# Interface edits in a minibinder designed against acyl-CoA thioesterase YciA

Target, acyl-CoA thioesterase YciA: MAGIDRQITLRFLSEPADVNFGGKVHGGAVMKWIDLAAYACAAGWSGKYCITAYAGGIRFVQPILVGNIVEVSAKVIYTGKTSMHIGIDVRAGDPKVSERHLTTHCIVIMVAVDEQGQPTPVPEWVPQTENDIHLRDSALRLMEMRKKIGAEMEAHVQK

Starting binder: HLTEEERQAQREAYESDIEWYQNNIRNIRRFYREGFLDKDEYREFVGAWERYIAEARRILEKLR

A model of the two together, with the target as the first chain:
């Protein structure tokens, strides 16, 4: 089936258990929310079960308070042969008001797999707006930057 | 301040997170072994999960 739904948003209230020791929201709790949204987005796009390969580029912009409405927006921003790069925006705010502010941004890479657990092709996502092109180009730039860092670390070959 | 029950629940949550991260690493190792990832992707992806594991372990030390 061709990919149709490129985006999904999950909405829920944050819970007391999401706060780590010392009162700060920690990557583990936010990471679980991000993974769930990325999975839902990737599974919807590919029509396949998906496995998380990477989560990174996480920028914590503002804290999330217990009792906030949390909105985790996930959208495909680049497709490889079997992989999907999912742009994640986490927004939060007081449920009694309409304002939602960005709290976290990151990218998750999901790989579609078949029933044997082997990577399988996904529908190509083609950008349709200037913002789509910007997002895809940002994903491509991040991939390039990661490769350059890896190559420099490899050049540190031990004698 | 956290009760012992809340601390134990948090320890169990972080322990579960570590198992999840370790499972992600196992999948990445399999993908690399089977030729679906290049060396740079493999190192980057495993490295990210290892850093998350290390952070979770540091927090668990404070929850003892």
């Amino acid at each position: 089936m061709a990919g149709i739904d490129r985006q999904i948003t999950l909405r829920f209230l944050s819970e007391p258990a999401d706060v780590n020791f010392g009162g700060k929201v920690h990557g583990g709790a936010v990471m679980k929310w991000i993974d769930l949204a990325a999975y839902a987005c990737a599974a919807g796009w590919s029509g396949k079960y998906c496995i998380t390969a990477y989560a990174g580029g996480i920028r914590f912009v503002q804290p999330i308070l217990v009792g906030n409405i949390v909105e985790v927006s996930a959208k495909v921003i680049y497709t490889g042969k079997t992989s999907m790069h999912i742009g994640i925006d986490v927004r939060a705010g007081d449920p009694k008001v309409s304002e939602r502010h960005l709290t976290t941004h990151c990218i998750v890479i999901m790989v579609a797999v078949d029933e044997q657990g082997q990577p399988t092709p996904v529908p190509e996502w083609v950008p349709q707006t200037e913002n789509d092109i910007h997002l895809r180009d940002s994903a491509l730039r991040l991939m390039e930057m990661r490769k350059k860092i890896g190559a420099e670390m490899e050049a540190h070959v031990q004698k | 301040h956290l009760t012992e029950e809340e601390r134990q629940a948090q320890r169990e949550a972080y322990e579960s997170d570590i198992e999840w991260y370790q499972n992600n690493i196992r999948n990445i190792r399999r993908f690399y072994r089977e030729g679906f990832l290049d060396k740079d992707e493999y190192r980057e992806f495993v490295g990210a999960w290892e850093r998350y594991i290390a952070e979770a372990r540091r927090i668990l030390e404070k929850l003892r």

All structures and all gains or losses in binding are computed predictions, and none has been checked by experiment.

Round 1. Asn24→Asp + Arg43→Lys ranks far worse than the template, meaning the best binder so far, here the starting design. In the template, Asn24 on the first helix only grazes target Thr52, and Arg43 on the second forms a salt bridge with target Glu154. The variant cannot be placed on the target with confidence. Lysine keeps the positive charge, so the new acid is the more suspect edit, though the two are not tested separately.

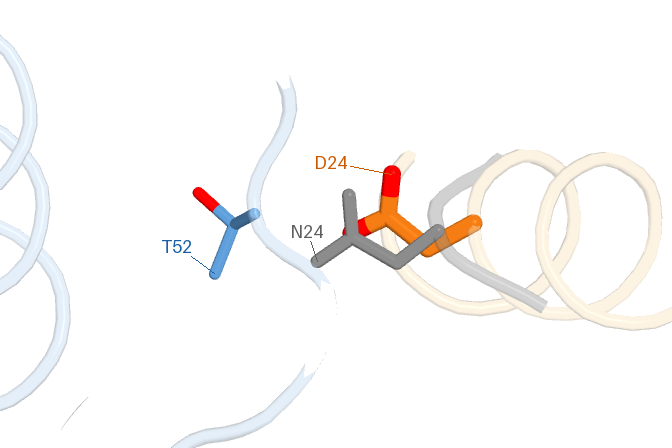
Asn24→Asp near target Thr52, with the variant laid onto the template's pose, the old side chain gray, the new one orange and target residues blue. Dashes in these pictures mark polar contacts in a single prediction; the text follows the consensus of the predictions, so the two can differ.

Round 2. Tyr21→Met + Phe45→Ile is far less likely to bind, by the model. Binder Tyr21 has only marginal contact with target Gly28 and Met31, whereas Phe45 lies against target Ala53, Tyr54 and Ile109. No reliable pose emerges for the variant. A short, branched isoleucine may cover this strand surface less well than a flat ring, although the loss of Tyr21 could matter as much.

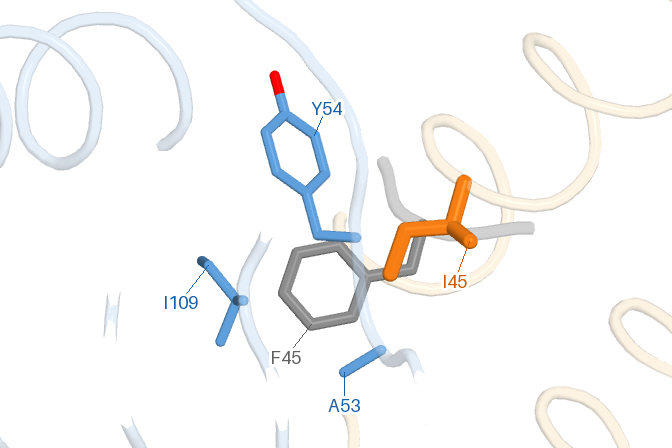
Phe45→Ile with target Ala53, Tyr54 and Ile109.

Round 3. Asp17→Lys + Glu44→Gln scores far below the template. Both original acids form salt bridges, Asp17 with target Lys32 and Glu44 with target Arg146, and Glu44 also rests on target Tyr54. The variant's placement is uncertain. Reversing one charge and neutralizing the other plausibly spoils the match to these two basic target residues.

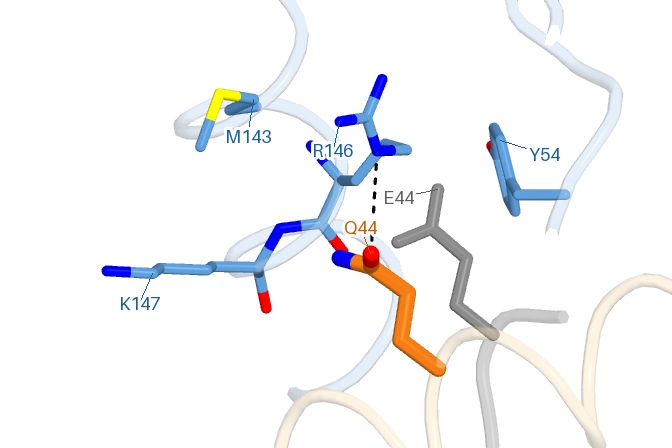
Glu44→Gln with target Tyr54, Met143, Arg146 and Lys147.

Round 4. With Phe36→Ile + Arg43→Asp, the modelled interaction gets weaker. In the loop between the binder's helices, isoleucine keeps the contact that Phe36 makes with target Pro119. Asp43 loses the salt bridge to target Glu154 and finds no lasting partner. Adding an acid where binder Asp40 already sits near that glutamate may bring repulsion, but the smaller loop residue could also contribute.

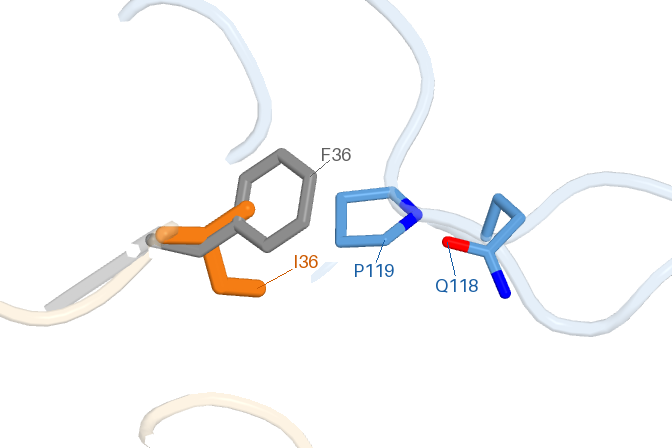
Phe36→Ile with target Gln118 and Pro119.

Round 5. Tyr21→Ile + Glu34→Asp ranks far worse. Ile21 gives up the tyrosine's faint contact with target Gly28 and Met31. Asp34, one carbon shorter than glutamate, no longer hydrogen-bonds to target Gln118 and only brushes it. These small losses hardly explain so large a drop. Tyr21 is also replaced in round 2 and may help shape or support the binder.

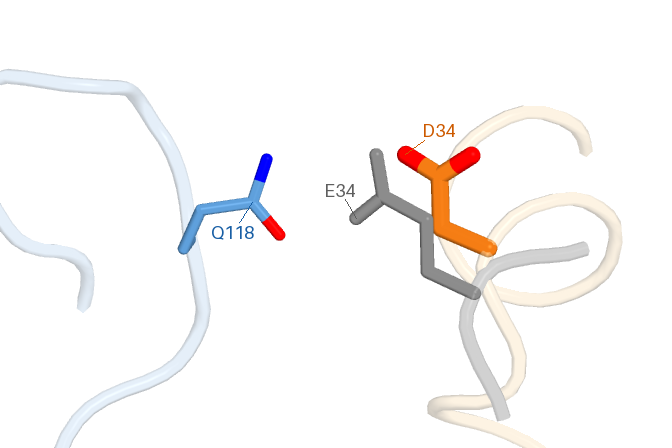
Glu34→Asp with target Gln118.

Round 6. Trp20→Phe + Arg30→Gly ranks about level with the template, which is retained. The smaller ring of binder Phe20 still lies on target Lys32 and Asp35 but leaves Met31. Gly30 cannot make the arginine's hydrogen bond to the backbone of target Gly117, and the bond from binder Glu34 to target Gln118 also disappears. Both polar links appear dispensable, perhaps because water can readily take their place.

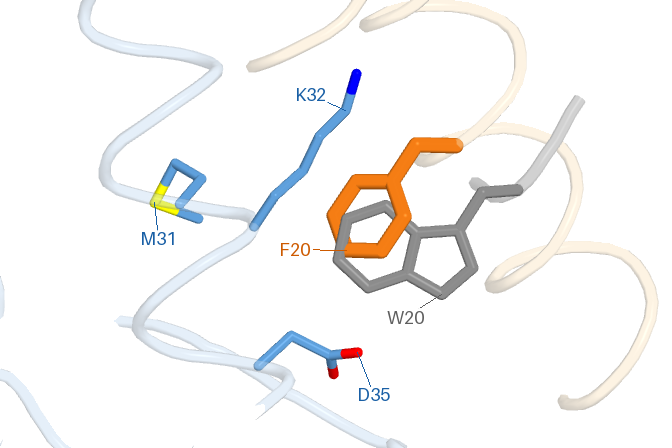
Trp20→Phe with target Met31, Lys32 and Asp35.

Round 7. Arg30→Ala + Arg43→Met leaves the modelled interaction essentially unchanged, and neither edit is kept. The hydrogen bond to the backbone of target Gly117 and the salt bridge to target Glu154 are both lost, with nothing steady in their place. Neither arginine seems essential. This suggests that the drops in rounds 1 and 4 involve more than disturbing the Arg43 bridge.

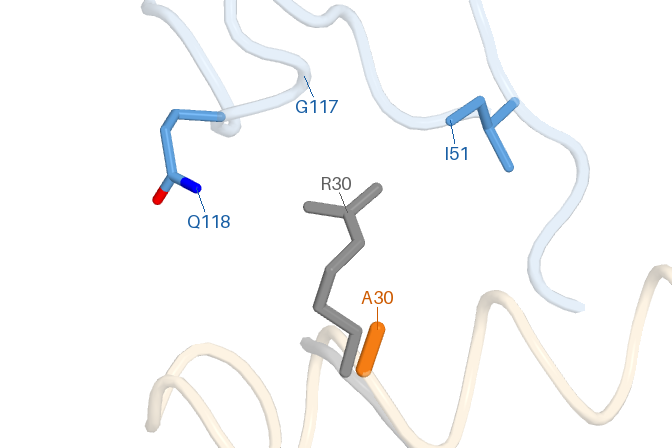
Arg30→Ala with target Ile51, Gly117 and Gln118.

Round 8. By the model, Tyr14→Met + Tyr52→Val is much less likely to bind. Binder Tyr14 normally rests on target His26. Binder Tyr52 contacts target Met31, Ala55 and Ile58 and hydrogen-bonds to the Ala55 backbone. The variant has no dependable pose. Valine offers neither the reach nor the hydroxyl of tyrosine, a plausible cause, though a second aromatic contact is removed at the same time.

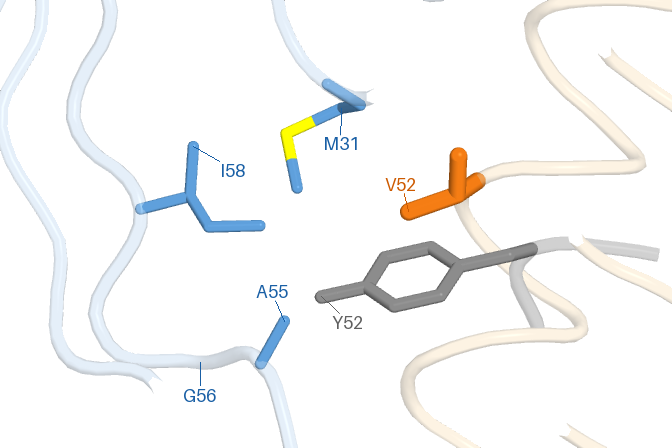
Tyr52→Val with target Met31, Ala55, Gly56 and Ile58.

Round 9. Ala13→Gln + Val46→Ala scores above the template and replaces it. Binder Ala13 makes no stable contact, but the longer glutamine reaches target His26. Position 46 stays clear of the target either way, and binder Glu34 loses its hydrogen bond to target Gln118. The new contact is the visible explanation for the gain, although an indirect effect of Ala46 cannot be excluded. Both edits carry forward.

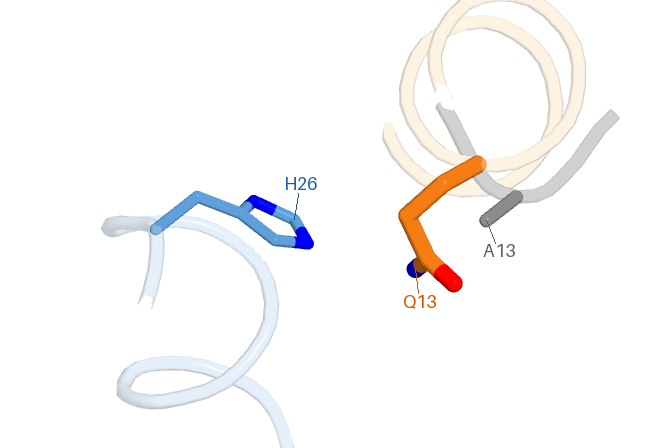
Ala13→Gln with target His26.

Round 10. Phe36→Tyr + Lys39→Pro scores about the same as the new template and is not adopted. Tyr36 keeps a ring on target Pro119 and adds a hydrogen bond to target Gln118, while Pro39 gives up the lysine's salt bridge to target Glu154. The two effects may cancel, or both may be minor.

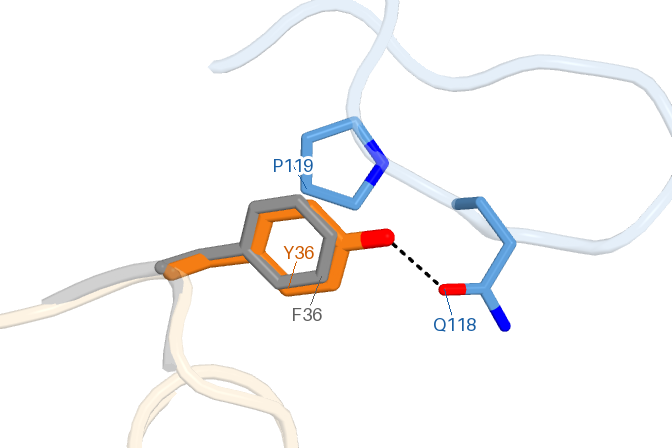
Phe36→Tyr with target Gln118 and Pro119.

Round 11. Trp20→Phe + Phe31→Val is about as likely to bind as the template, by the model, and is set aside. Binder Phe20 again holds target Lys32 and Asp35 without Met31. Binder Val31 retains target Pro119 but loses Ile51 and Val111. Along the first helix, Gln10 gains contact with target Phe21, Asp17 settles on target His26, and Gln13 hydrogen-bonds to the backbone of target Val19. These additions may offset the reduced hydrophobic packing.

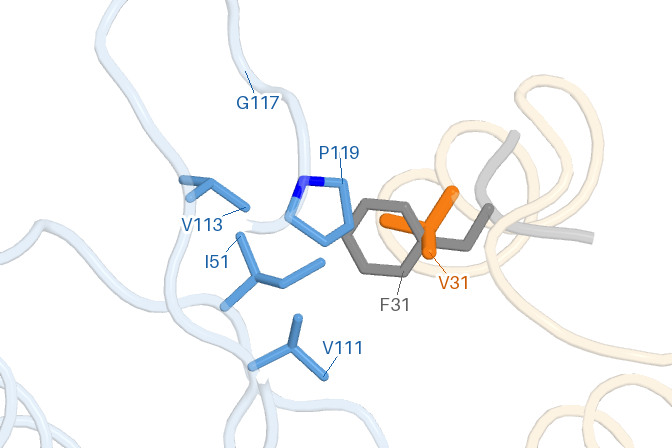
Phe31→Val with target Ile51, Val111, Val113, Gly117 and Pro119.

Round 12. Asp17→Tyr + Asn27→Leu ranks worse. In this template, binder Asp17 only skims target His26, Gly28 and Lys32. Tyrosine sits more firmly on the first two, and Leu27 keeps the asparagine's contact with target Ile51. Binder Gln13 gains a hydrogen bond to target His26, but Gln10 leaves target Asn20 and Lys39 loses its bridge to target Glu154. The mixed contacts give no clear cause, though removing an acid near target Lys32 may outweigh the extra packing.

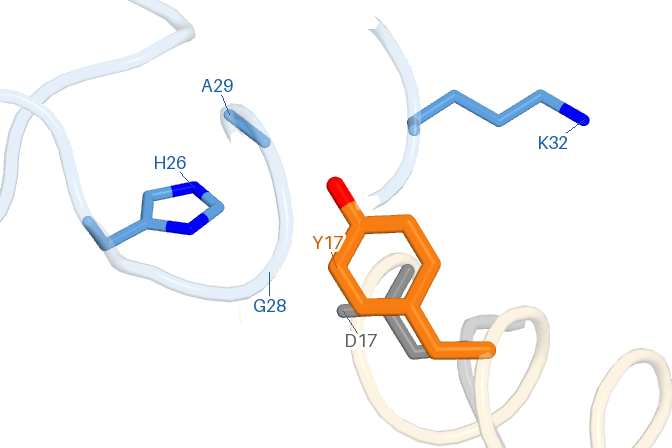
Asp17→Tyr with target His26, Gly28, Ala29 and Lys32.

Round 13. With Trp20→Phe + Asn24→His, the modelled interaction gets stronger, and both edits enter the template. Binder Phe20 now covers target Met31, Lys32 and Asp35, as tryptophan does. Where Asn24 only grazes target Thr52, His24 lies against it and hydrogen-bonds to target Asp35. Binder Ala9, Gln13 and Asp17 gain contacts with target Phe21, the Val19 backbone and His26, respectively, while Gln10 leaves target Asn20. Phe20 brings no net gain in rounds 6 and 11, which points to histidine, or the pairing, without isolating either.

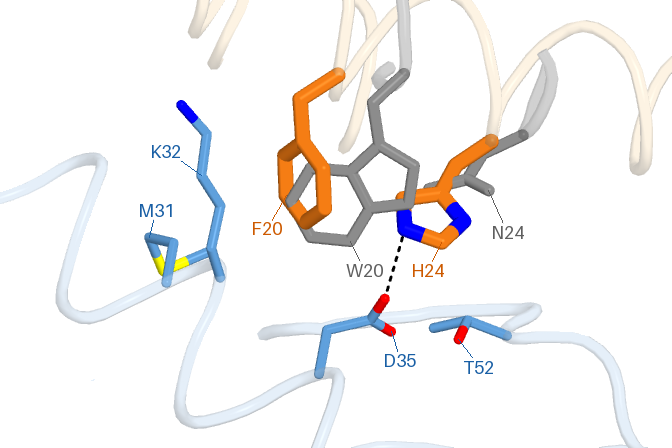
Trp20→Phe + Asn24→His with target Met31, Lys32, Asp35 and Thr52.

Round 14. Gln10→Glu + Phe36→His makes no clear difference to the ranking, so the template stands. Binder position 10 stays marginal, going from light contact with target Asn20 and Phe21 to Asn20 alone. His36 keeps target Pro119 and hydrogen-bonds to Gln118, as does binder Glu34. As in round 10, extra bonding to this target glutamine comes with no evident benefit.

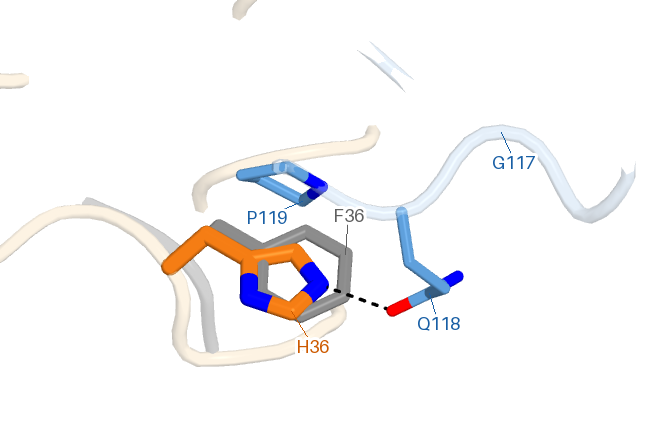
Phe36→His with target Gly117, Gln118 and Pro119.

Round 15. Gln13→Ser + Ile28→His scores far below the template. Binder Gln13 lies on target His26 and hydrogen-bonds to the Val19 backbone, and Ile28 meets target Ala53. The model finds no trustworthy arrangement for the variant. Serine is probably too short for the glutamine's contacts, but the starting design docks with only alanine there. A polar ring in the nonpolar place of Ile28 is therefore the likelier problem.

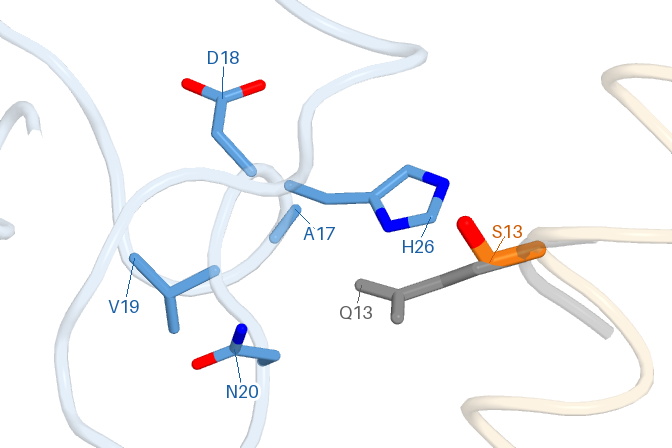
Gln13→Ser, with the variant laid onto the template's pose, beside target Ala17, Asp18, Val19, Asn20 and His26.

Round 16. Phe20→Ser + Arg43→Thr is less likely to bind, by the model. Binder Ser20 loses the ring's hold on target Met31, Lys32 and Asp35, and Thr43 scarcely reaches target Glu154. Binder Glu6 and Ala9 leave target Phe21, and Gln10 takes over the bond to the target's Val19 backbone from Gln13. Since round 7 tolerates losing Arg43, the missing ring is the more probable cause.

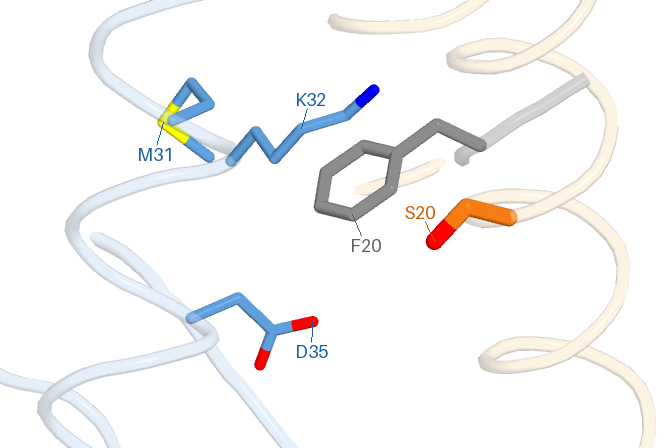
Phe20→Ser with target Met31, Lys32 and Asp35.

Round 17. Phe20→Met + Tyr21→Gln makes the modelled interaction much weaker. Binder Met20 keeps only target Asp35, and Gln21 just brushes target Met31. The first helix's contacts rearrange much as in round 16, with binder Gln10 also reaching target His26 and Tyr14 reaching target Gly28. A flexible methionine may substitute poorly for a ring. Yet the drop exceeds that seen with Ser20, again casting suspicion on the removal of Tyr21.

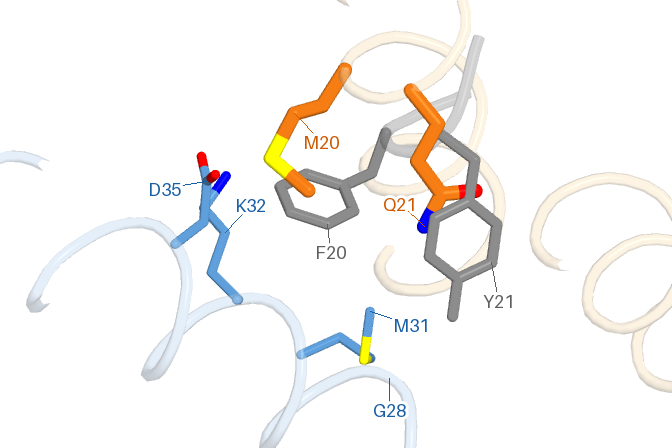
Phe20→Met + Tyr21→Gln with target Gly28, Met31, Lys32 and Asp35.

Round 18. Phe20→Tyr + Arg30→Gln ranks worse. Binder Tyr20 stays on target Lys32 and Asp35 and hydrogen-bonds to the latter, but loses Met31. Gln30 drops the bond to the backbone of target Gly117, a loss tolerated in rounds 6 and 7. The added hydroxyl may seat the ring less favorably now that binder His24 also engages target Asp35, though the contacts do not settle this.

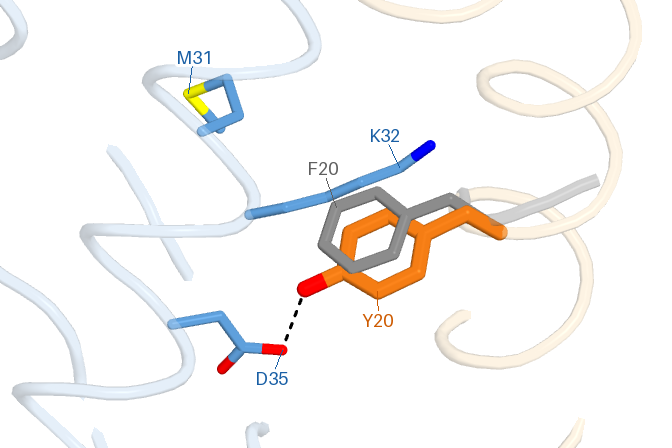
Phe20→Tyr with target Met31, Lys32 and Asp35.

Round 19. Tyr14→Asn + Asp17→Arg scores far below the template. Binder Asn14 nearly loses the tyrosine's contact with target His26. Arg17 still hydrogen-bonds to that histidine, reaches target Gly28 and Ala29, and bonds to the Gly28 backbone, but the aspartate's salt bridge to target Lys32 is gone. Binder Glu6 and Ala9 again leave target Phe21. The new contacts apparently cannot make up for a lost ring and a positive charge near the lysine.

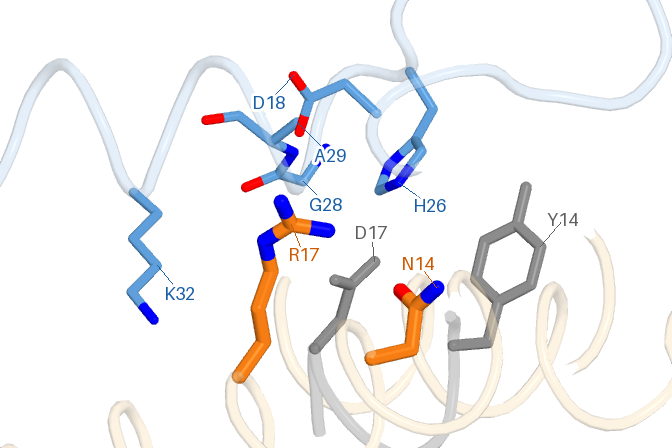
Tyr14→Asn + Asp17→Arg with target Asp18, His26, Gly28, Ala29 and Lys32.

The best design overall is the round 13 template, carrying Ala13→Gln + Trp20→Phe + Asn24→His + Val46→Ala. It ranks better than the starting binder, and its interface is predicted with confidence.

Final binder: HLTEEERQAQREQYESDIEFYQNHIRNIRRFYREGFLDKDEYREFAGAWERYIAEARRILEKLR

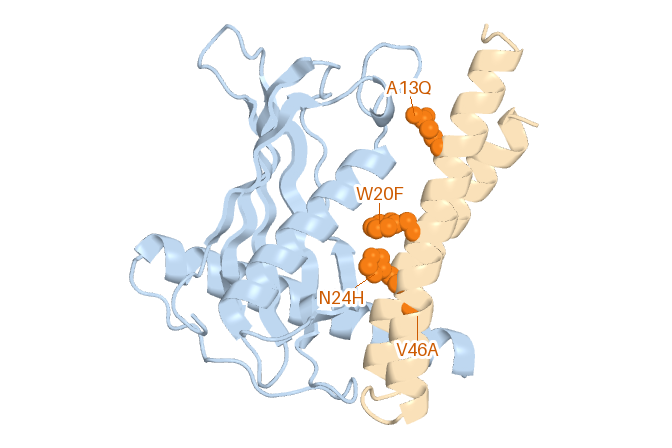
The final complex, with the target pale blue, the binder pale orange and side chains that differ from the start as orange spheres.

The predictions favor a binder that covers the target's strand surface with large nonpolar and aromatic side chains. Binder Ile28, Phe45, Trp49 and Tyr52 lie on or around target Thr52 to Ala55, with the last two hydrogen-bonding to the backbone of Ala53 and Ala55. Trp49 is never varied, so its importance is inferred from contacts alone. On the first helix, the favored set is Phe20 over target Met31, Lys32 and Asp35, His24 bonding to target Asp35, and Asp17 paired with target Lys32, with Gln13 and Tyr14 against target His26. On the second, Glu44 complements target Arg146. Tyr21 seems worth keeping despite its slight contact, since every variant lacking it ranks far worse.

Binder positions 30, 31, 36, 39 and 43 each tolerate some substitution, and bonds to target Gly117, Gln118 and Glu154 appear optional. The predictions disfavor a base at binder position 17, an acid at 24 or 43, histidine at 28, serine, methionine or tyrosine at 20, and loss of the rings at 14, 45 and 52. Because every round pairs two edits, these single-position preferences remain inferences.